Tuning a nanobody against a nuclease A inhibitor-like protein

The target is a nuclease A inhibitor-like protein from Oscillatoriales: MTQSITEELANLTQDLLWMSEADYPWEVVSYDCSNVTPENLLEQSNLPSDTLIKTVTIERFFAPALREQSWHNEEERATRNRFQQLFNFLNEQLNDLIVYRFGEVEIDVYVLGTVEDKTVGLKTTLVET

The starting nanobody, numbered sequentially along its chain, is the first template: QVQLVESGGGLVQPGGSLRLSCAASGFTVSHARMYWVRQAPGKGPEWLSHMEARSGTTKYTDSVKGRFTISRDNAKNTLYLQMNSLKPDDTAVYYCVALVFRDGSNYYWGQGTQVTVSS

Predicted starting complex, target first:
Amino acid sequence: MTQSITEELANLTQDLLWMSEADYPWEVVSYDCSNVTPENLLEQSNLPSDTLIKTVTIERFFAPALREQSWHNEEERATRNRFQQLFNFLNEQLNDLIVYRFGEVEIDVYVLGTVEDKTVGLKTTLVET
Amino acid sequence: QVQLVESGGGLVQPGGSLRLSCAASGFTVSHARMYWVRQAPGKGPEWLSHMEARSGTTKYTDSVKGRFTISRDNAKNTLYLQMNSLKPDDTAVYYCVALVFRDGSNYYWGQGTQVTVSS
Repeated sequence: MTQSITEELANLTQDLLWMSEADYPWEVVSYDCSNVTPENLLEQSNLPSDTLIKTVTIERFFAPALREQSWHNEEERATRNRFQQLFNFLNEQLNDLIVYRFGEVEIDVYVLGTVEDKTVGLKTTLVET
Repeated sequence: QVQLVESGGGLVQPGGSLRLSCAASGFTVSHARMYWVRQAPGKGPEWLSHMEARSGTTKYTDSVKGRFTISRDNAKNTLYLQMNSLKPDDTAVYYCVALVFRDGSNYYWGQGTQVTVSS
């Protein structure tokens, strides 16, 4: 069950980019506990202990990627539809969805949810200067 | 603050040429996908061309392919649109647009520059 969710997340995000000021791929992440916290993630990282941590909802995080734009060509519409499919899959398969953002300028982002006793989701890095 | 400022528009006769500039600040132009979009009187916005972040790969809508050229000068943080063989149907406000996901937003627009093609 969890393995099929992680496989589908990998399929949904293959060559899908969050186009910040840098284009990092999505990485599928999985943790063997349902209570992953941003503090736990920070402790496991190489980031300073005083790193800025922000929490956002999955809806707010994905909103710009999901907006339809009347001037979009077919490529932009296809990309928007891929983000819609990803957003729908996350909401359908995972509980307690949340987004954690670590840092400034170079920001590590985790999109996480729970299934059974595990935490599953996606990680990427953004650049916002 | 992300800011885009277009310039270089004006009145030109059919068959003429113009070069539009878009000065960017608050981000590095080569790190964003950059677009030219126009809006003719009484019509919705129309995608014309874009340049990919980093690689600089370009694409064009059919109606401008071969006549318009998108380019950028990274040292000046500026995007350009060279417009040749202009037609009355090219009359519009031309906008520079940047796709860069930042702080809950992703598309940033300039104020636009007017291009009028008329005999």

All structures and binding outcomes here are computed predictions, with no measurements behind them.

What happens in round 1, when the nanobody takes Val100Pro, Phe101Met and Tyr107Asn in CDR3?

Prediction: Predicted affinity falls, so the template stays. Pro100 gives up valine's contact with target Ser20 and Glu21, and Met101 loses phenylalanine's reach to target Trp18, Pro64 and Ala65. Asn107 hydrogen-bonds to target Gln69 but no longer covers Trp71 and His72. The nanobody shifts, and no single mutation can be blamed.

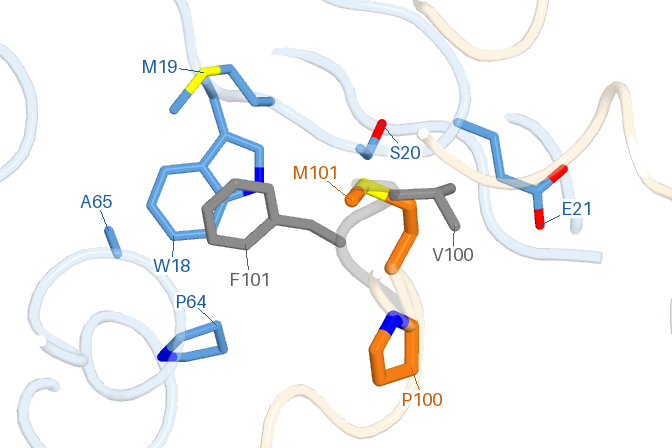
Phe101Met and Val100Pro near target Met19, Glu21 and Pro64, with old side chains gray, new ones orange and target residues blue. Each close-up shows one of several predicted models, with close polar atoms joined by dashes; some don't hold up in repeat predictions, and the text doesn't count them.

What does Tyr107Arg do alone in round 2?

Prediction: Predicted affinity falls sharply, and the mutation is dropped. The tyrosine lies against target Gln69, Trp71 and His72 and hydrogen-bonds to the histidine. With arginine, no reliable complex emerges, suggesting that this partly aromatic patch prefers a ring to a flexible, charged chain.

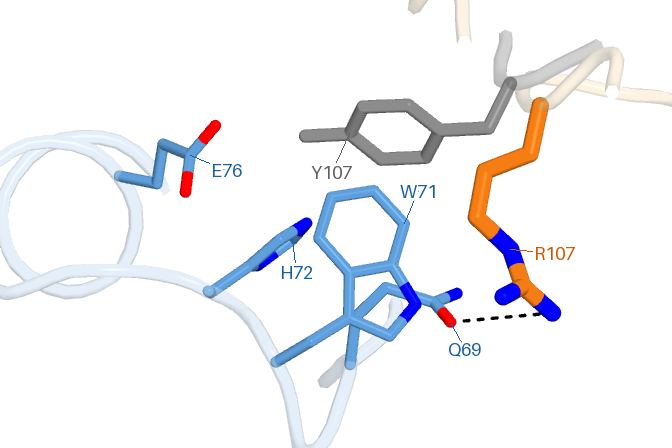
Tyr107Arg beside target Gln69, Trp71 and His72.

Round 3 pairs Tyr35Phe in CDR1 with Leu99Asn in CDR3. How does the design fare?

Prediction: A large fall in predicted affinity leaves the template in place, and the variant cannot be placed with confidence. Phe35 lacks the hydroxyl for tyrosine's hydrogen bond to target Glu76, while Asn99 puts a polar amide where leucine meets target Met19. Either loss could matter.

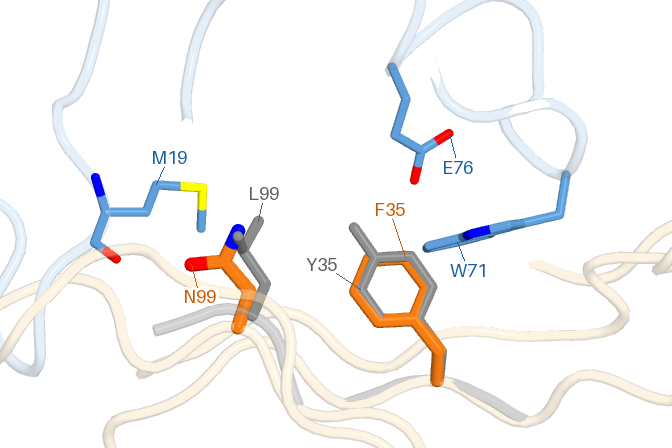
Tyr35Phe and Leu99Asn, overlaid on the template's pose, with target Met19, Trp71 and Glu76.

What follows from Phe101Arg and Tyr107Leu in round 4?

Prediction: Predicted affinity falls steeply, and neither mutation is kept. Two nanobody rings disappear, one from around target Met19 and Pro64 and one from Trp71 and His72. There is no dependable binding geometry, and their separate effects are unknown.

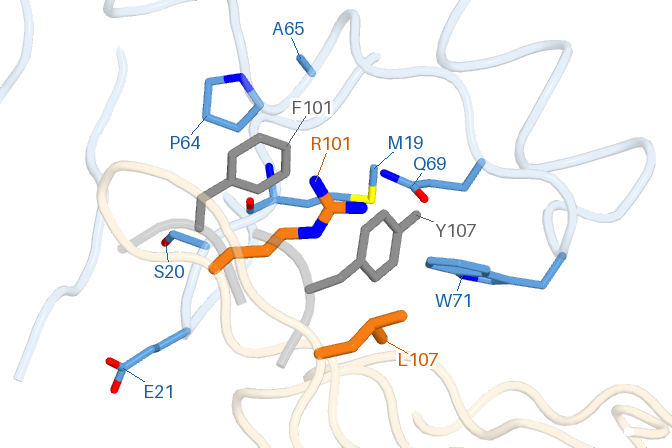
Phe101Arg and Tyr107Leu with target Met19, Pro64, Gln69 and Trp71.

Round 5 combines Arg54Tyr in CDR2 with Phe101Asn. Where does that lead?

Prediction: The template stands, as predicted affinity falls. Tyr54 contacts target Glu21 but cannot replace arginine's salt bridge to Asp23. Asn101 hydrogen-bonds to the backbone of target Met19 without the ring's packing, and nanobody Arg102 loses its salt bridge to target Glu21. Poorer charge pairing with this acidic loop may contribute.

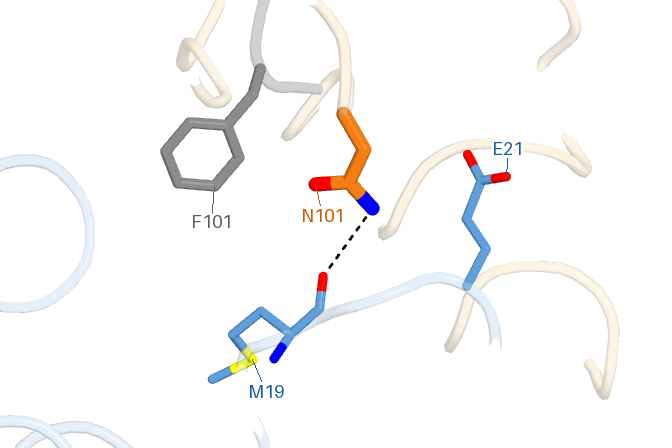
Phe101Asn near target Met19 and Glu21, with the template overlaid on the new pose.

How does Tyr35Leu perform by itself in round 6?

Prediction: Predicted affinity falls, so tyrosine stays. Leucine still touches target Trp71 and Glu76, but the hydrogen bond to Glu76 is gone and neighbouring CDR1 contacts rearrange. The site appears to benefit from tyrosine's hydroxyl, its ring or both.

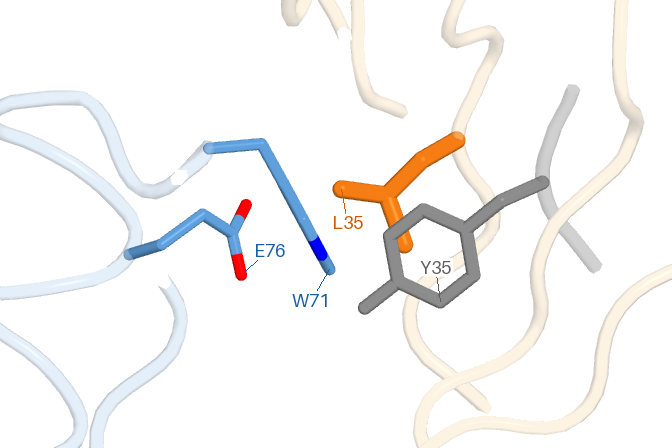
Tyr35Leu beside target Trp71 and Glu76.

What about Thr28Lys in CDR1 together with Tyr107Trp, in round 7?

Prediction: Predicted affinity holds roughly level, and the template is retained. Thr28 only grazes target Glu21, and Lys28 finds no lasting partner. Trp107 covers target Gln69, Trp71 and His72 as tyrosine does, though without the hydrogen bond. This suggests that the aromatic face matters more here than the hydroxyl.

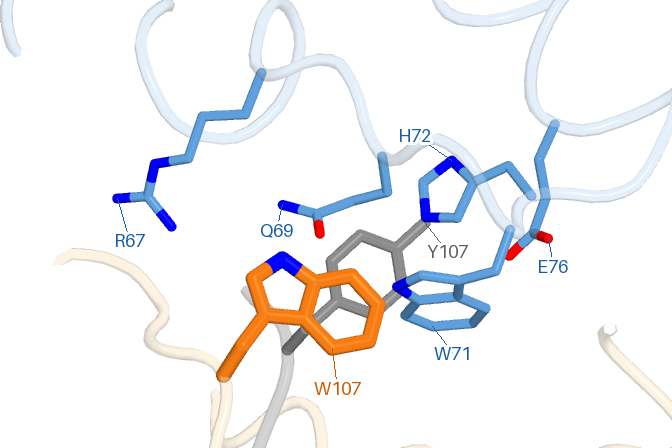
Tyr107Trp with target Gln69, Trp71 and His72.

Round 8 brings Thr28Arg and Tyr35Glu. What is their effect?

Prediction: Predicted affinity falls a long way, and both are discarded. No convincing complex is found. Since nanobody position 28 is peripheral, the likelier cause is Glu35, which removes a ring from target Trp71 and would put a negative charge beside target Glu76.

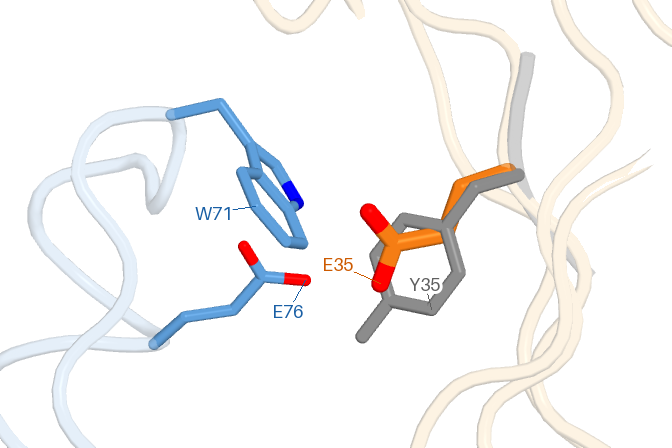
Tyr35Glu next to target Trp71 and Glu76.

In round 9, what comes of Phe101Asp alone?

Prediction: There is little change in predicted affinity, and the template keeps phenylalanine. Aspartate gives up packing against target Trp18, Met19, Pro64 and Ala65, instead touching Ser20 and hydrogen-bonding to the Glu21 backbone. The nanobody shifts, and its His31 gains a hydrogen bond to target Thr129. Such adjustments may compensate, so even a well-packed ring can be replaceable.

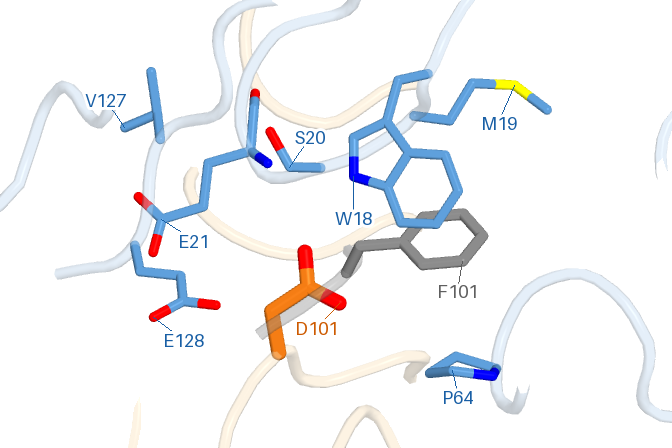
Phe101Asp among target Trp18, Met19, Ser20, Glu21 and Pro64.

How do His31Lys in CDR1 and Asn106Leu in CDR3 fare in round 10?

Prediction: Predicted affinity falls, and the pair is set aside. Lys31 rests against target Glu21, as histidine does. Leu106 loses asparagine's packing on target Pro64 and the hydrogen bond to its backbone. That points toward a polar preference at nanobody position 106, without isolating it.

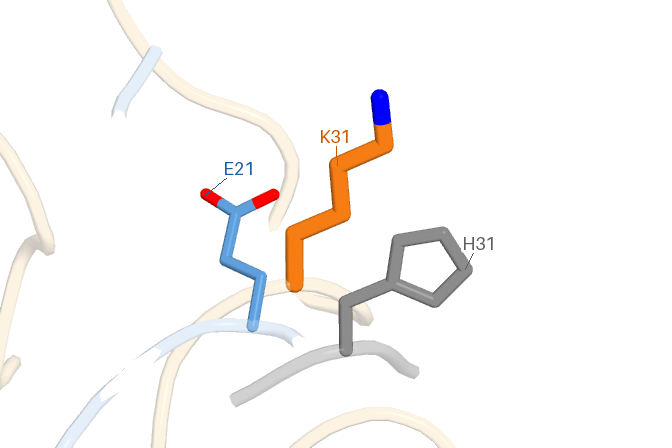
His31Lys beside target Glu21.

Round 11 joins Arg54Gly and Lys59Asn in CDR2 with Val100Ile. What results?

Prediction: The fall in predicted affinity is large, and the template is unchanged. The CDR2 mutations remove the charges that pair with target Asp23 and Glu75, while isoleucine adds bulk where valine meets target Ser20 and Glu21. The lost salt bridges are a plausible cause, but there is no trustworthy model of the complex to inspect.

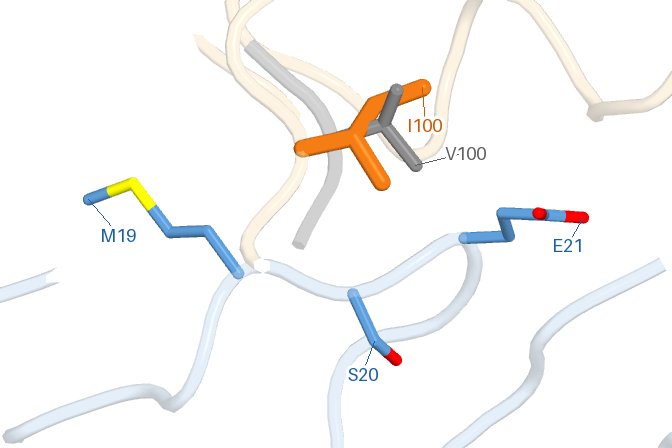
Val100Ile near target Met19, Ser20 and Glu21.

What does His50Pro in CDR2 do in round 12?

Prediction: Predicted affinity falls heavily, so histidine remains. It only brushes target Asn73, Glu75 and Glu76, so lost contacts hardly explain why the variant has no clear binding mode. Proline restricts the backbone and lacks an amide hydrogen, and may distort the nanobody itself.

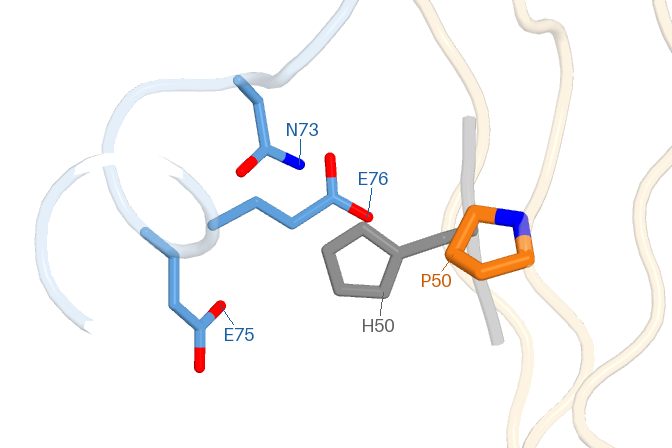
His50Pro with target Asn73, Glu75 and Glu76.

Round 13 makes the single CDR3 mutation Ser105Lys. How does the design respond?

Prediction: Its predicted affinity falls, and lysine is not adopted. Serine lightly touches target Pro64, whereas lysine settles on nothing. Elsewhere, nanobody Arg33 loses contact with target Met19 and its salt bridge to Glu75. That bridge also vanishes harmlessly in rounds 7 and 9, so the cause is unclear.

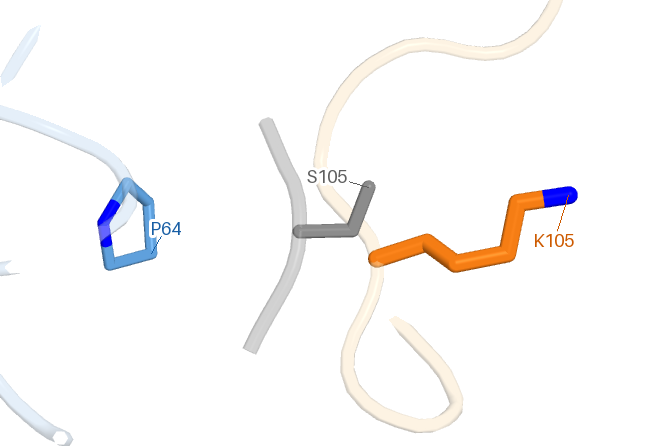
Ser105Lys beside target Pro64.

What happens with Gly26Pro and Arg33Leu, both in CDR1, in round 14?

Prediction: Predicted affinity falls far below that of the template, which stays. The variant's placement is uncertain. Arg33 lies against target Met19 and pairs with Glu75 and Glu76, and leucine can form no such salt bridges. Gly26 scarcely reaches target Thr129, but proline there could also strain the nanobody's loop.

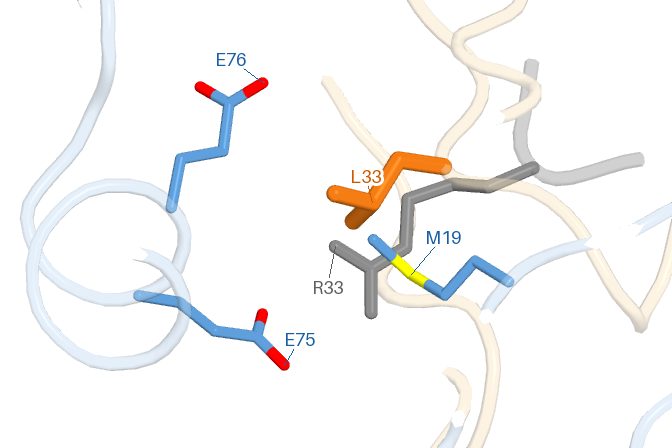
Arg33Leu with target Met19, Glu75 and Glu76.

Round 15 combines His31Arg, Leu99Tyr and Asn106Asp. What is their effect?

Prediction: Predicted affinity rises, and all three enter the template. Arg31 keeps the contact with target Glu21 and adds packing and a hydrogen bond to Thr129. Tyr99 takes over leucine's place against target Met19. Asp106 trades contacts with target Pro64 for a salt bridge to Arg67, a positive spot on a largely acidic surface. The new polar pairings probably help, though the credit cannot be divided.

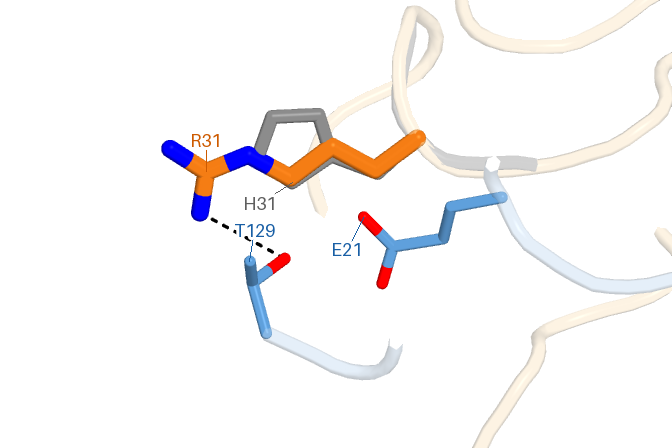
His31Arg near target Glu21 and Thr129, with the earlier nanobody overlaid on the new pose.

What does Ser105Trp do to this template in round 16?

Prediction: It brings a rise in predicted affinity and is carried forward. Here serine touches target Pro64, and its backbone hydrogen-bonds to Arg67. Tryptophan keeps both interactions, spreads across target Ser20, Glu21 and Glu128, and hydrogen-bonds to Glu128. Its broad, rigid ring seems to fill space that lysine did not use on the earlier template. Meanwhile, nanobody Phe101 moves from target Met19 and Ser20 to Glu128.

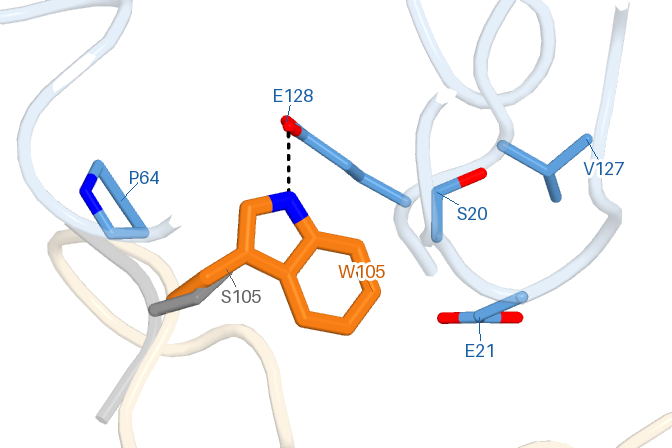
Ser105Trp among target Ser20, Glu21, Pro64 and Glu128.

How do Glu52Ala in CDR2, Tyr99Asp and Phe101Asp fare together in round 17?

Prediction: Predicted affinity falls sharply, and none is kept. No reliable complex is obtained. Ala52 should ease repulsion from target Asp23, but Asp99 removes the ring against target Met19. Asp101, tolerated in round 9, might now face the like charge of target Glu128, a reminder that a mutation's surroundings change with the template.

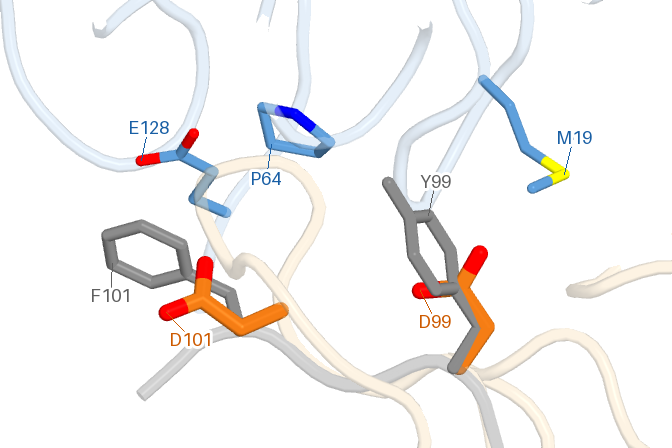
Phe101Asp and Tyr99Asp, overlaid on the template's pose, with target Met19, Pro64 and Glu128.

Round 18 pairs Phe101Lys with Arg102His in CDR3. Where does that lead?

Prediction: Predicted affinity rises, and the pair joins the template. Lys101 keeps phenylalanine's contact with target Glu128 and adds a salt bridge, despite lying near the target's own Arg101. Neither arginine nor histidine at nanobody position 102 has a stable partner here. The salt bridge is the likelier explanation, although the mutations are not tested separately.

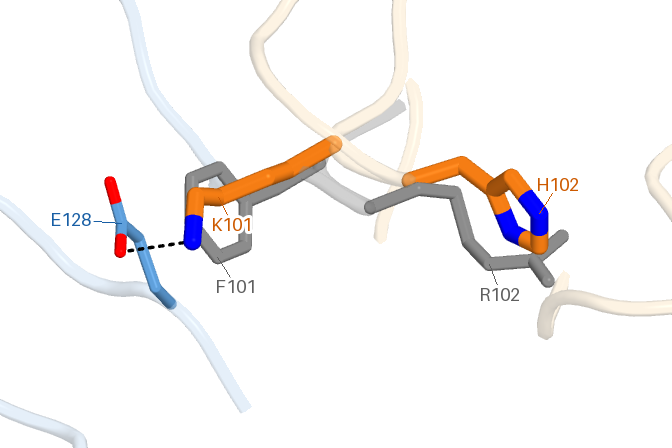
Phe101Lys and Arg102His with target Glu128.

The best design overall carries His31Arg, Leu99Tyr, Phe101Lys, Arg102His, Ser105Trp and Asn106Asp. Its predicted affinity is far above that of the start, and its interface is modelled with confidence.

Its sequence is: QVQLVESGGGLVQPGGSLRLSCAASGFTVSRARMYWVRQAPGKGPEWLSHMEARSGTTKYTDSVKGRFTISRDNAKNTLYLQMNSLKPDDTAVYYCVAYVKHDGWDYYWGQGTQVTVSS

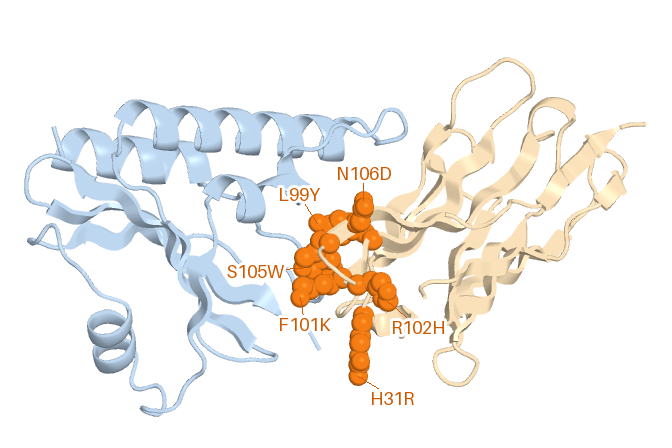
The whole final complex, with the target pale blue, the nanobody pale orange and side chains that differ from the start as orange spheres.

The predictions favor a binder that surrounds target Trp71 with aromatic and nonpolar side chains. Nanobody Tyr35, which also hydrogen-bonds to target Glu76, and a ring at position 107 have the most direct support. Nanobody Val37, Trp47, Val97 and Trp109 complete the patch but are untested. On the binder's CDR3, the predictions also favor tryptophan at 105, spanning target Ser20, Glu21, Pro64 and Glu128, and leucine or tyrosine at 99 against target Met19.

Around this packing, they favor complementary charge. Nanobody Arg33 pairs with target Asp23 and Glu76, Lys59 with target Glu75, Lys101 with target Glu128, and Asp106 with target Arg67, while nanobody Arg31 reaches target Glu21 and Thr129. Much of this rests on combined mutations and is less certain.

The binder mutations to avoid are arginine at 107, leucine at 35, proline at 50 and lysine at 105, each of which lowers predicted affinity on its own. The combined rounds also argue against small polar residues at 99, an acid at 35, and stripping the positive charges from 33, 54 and 59.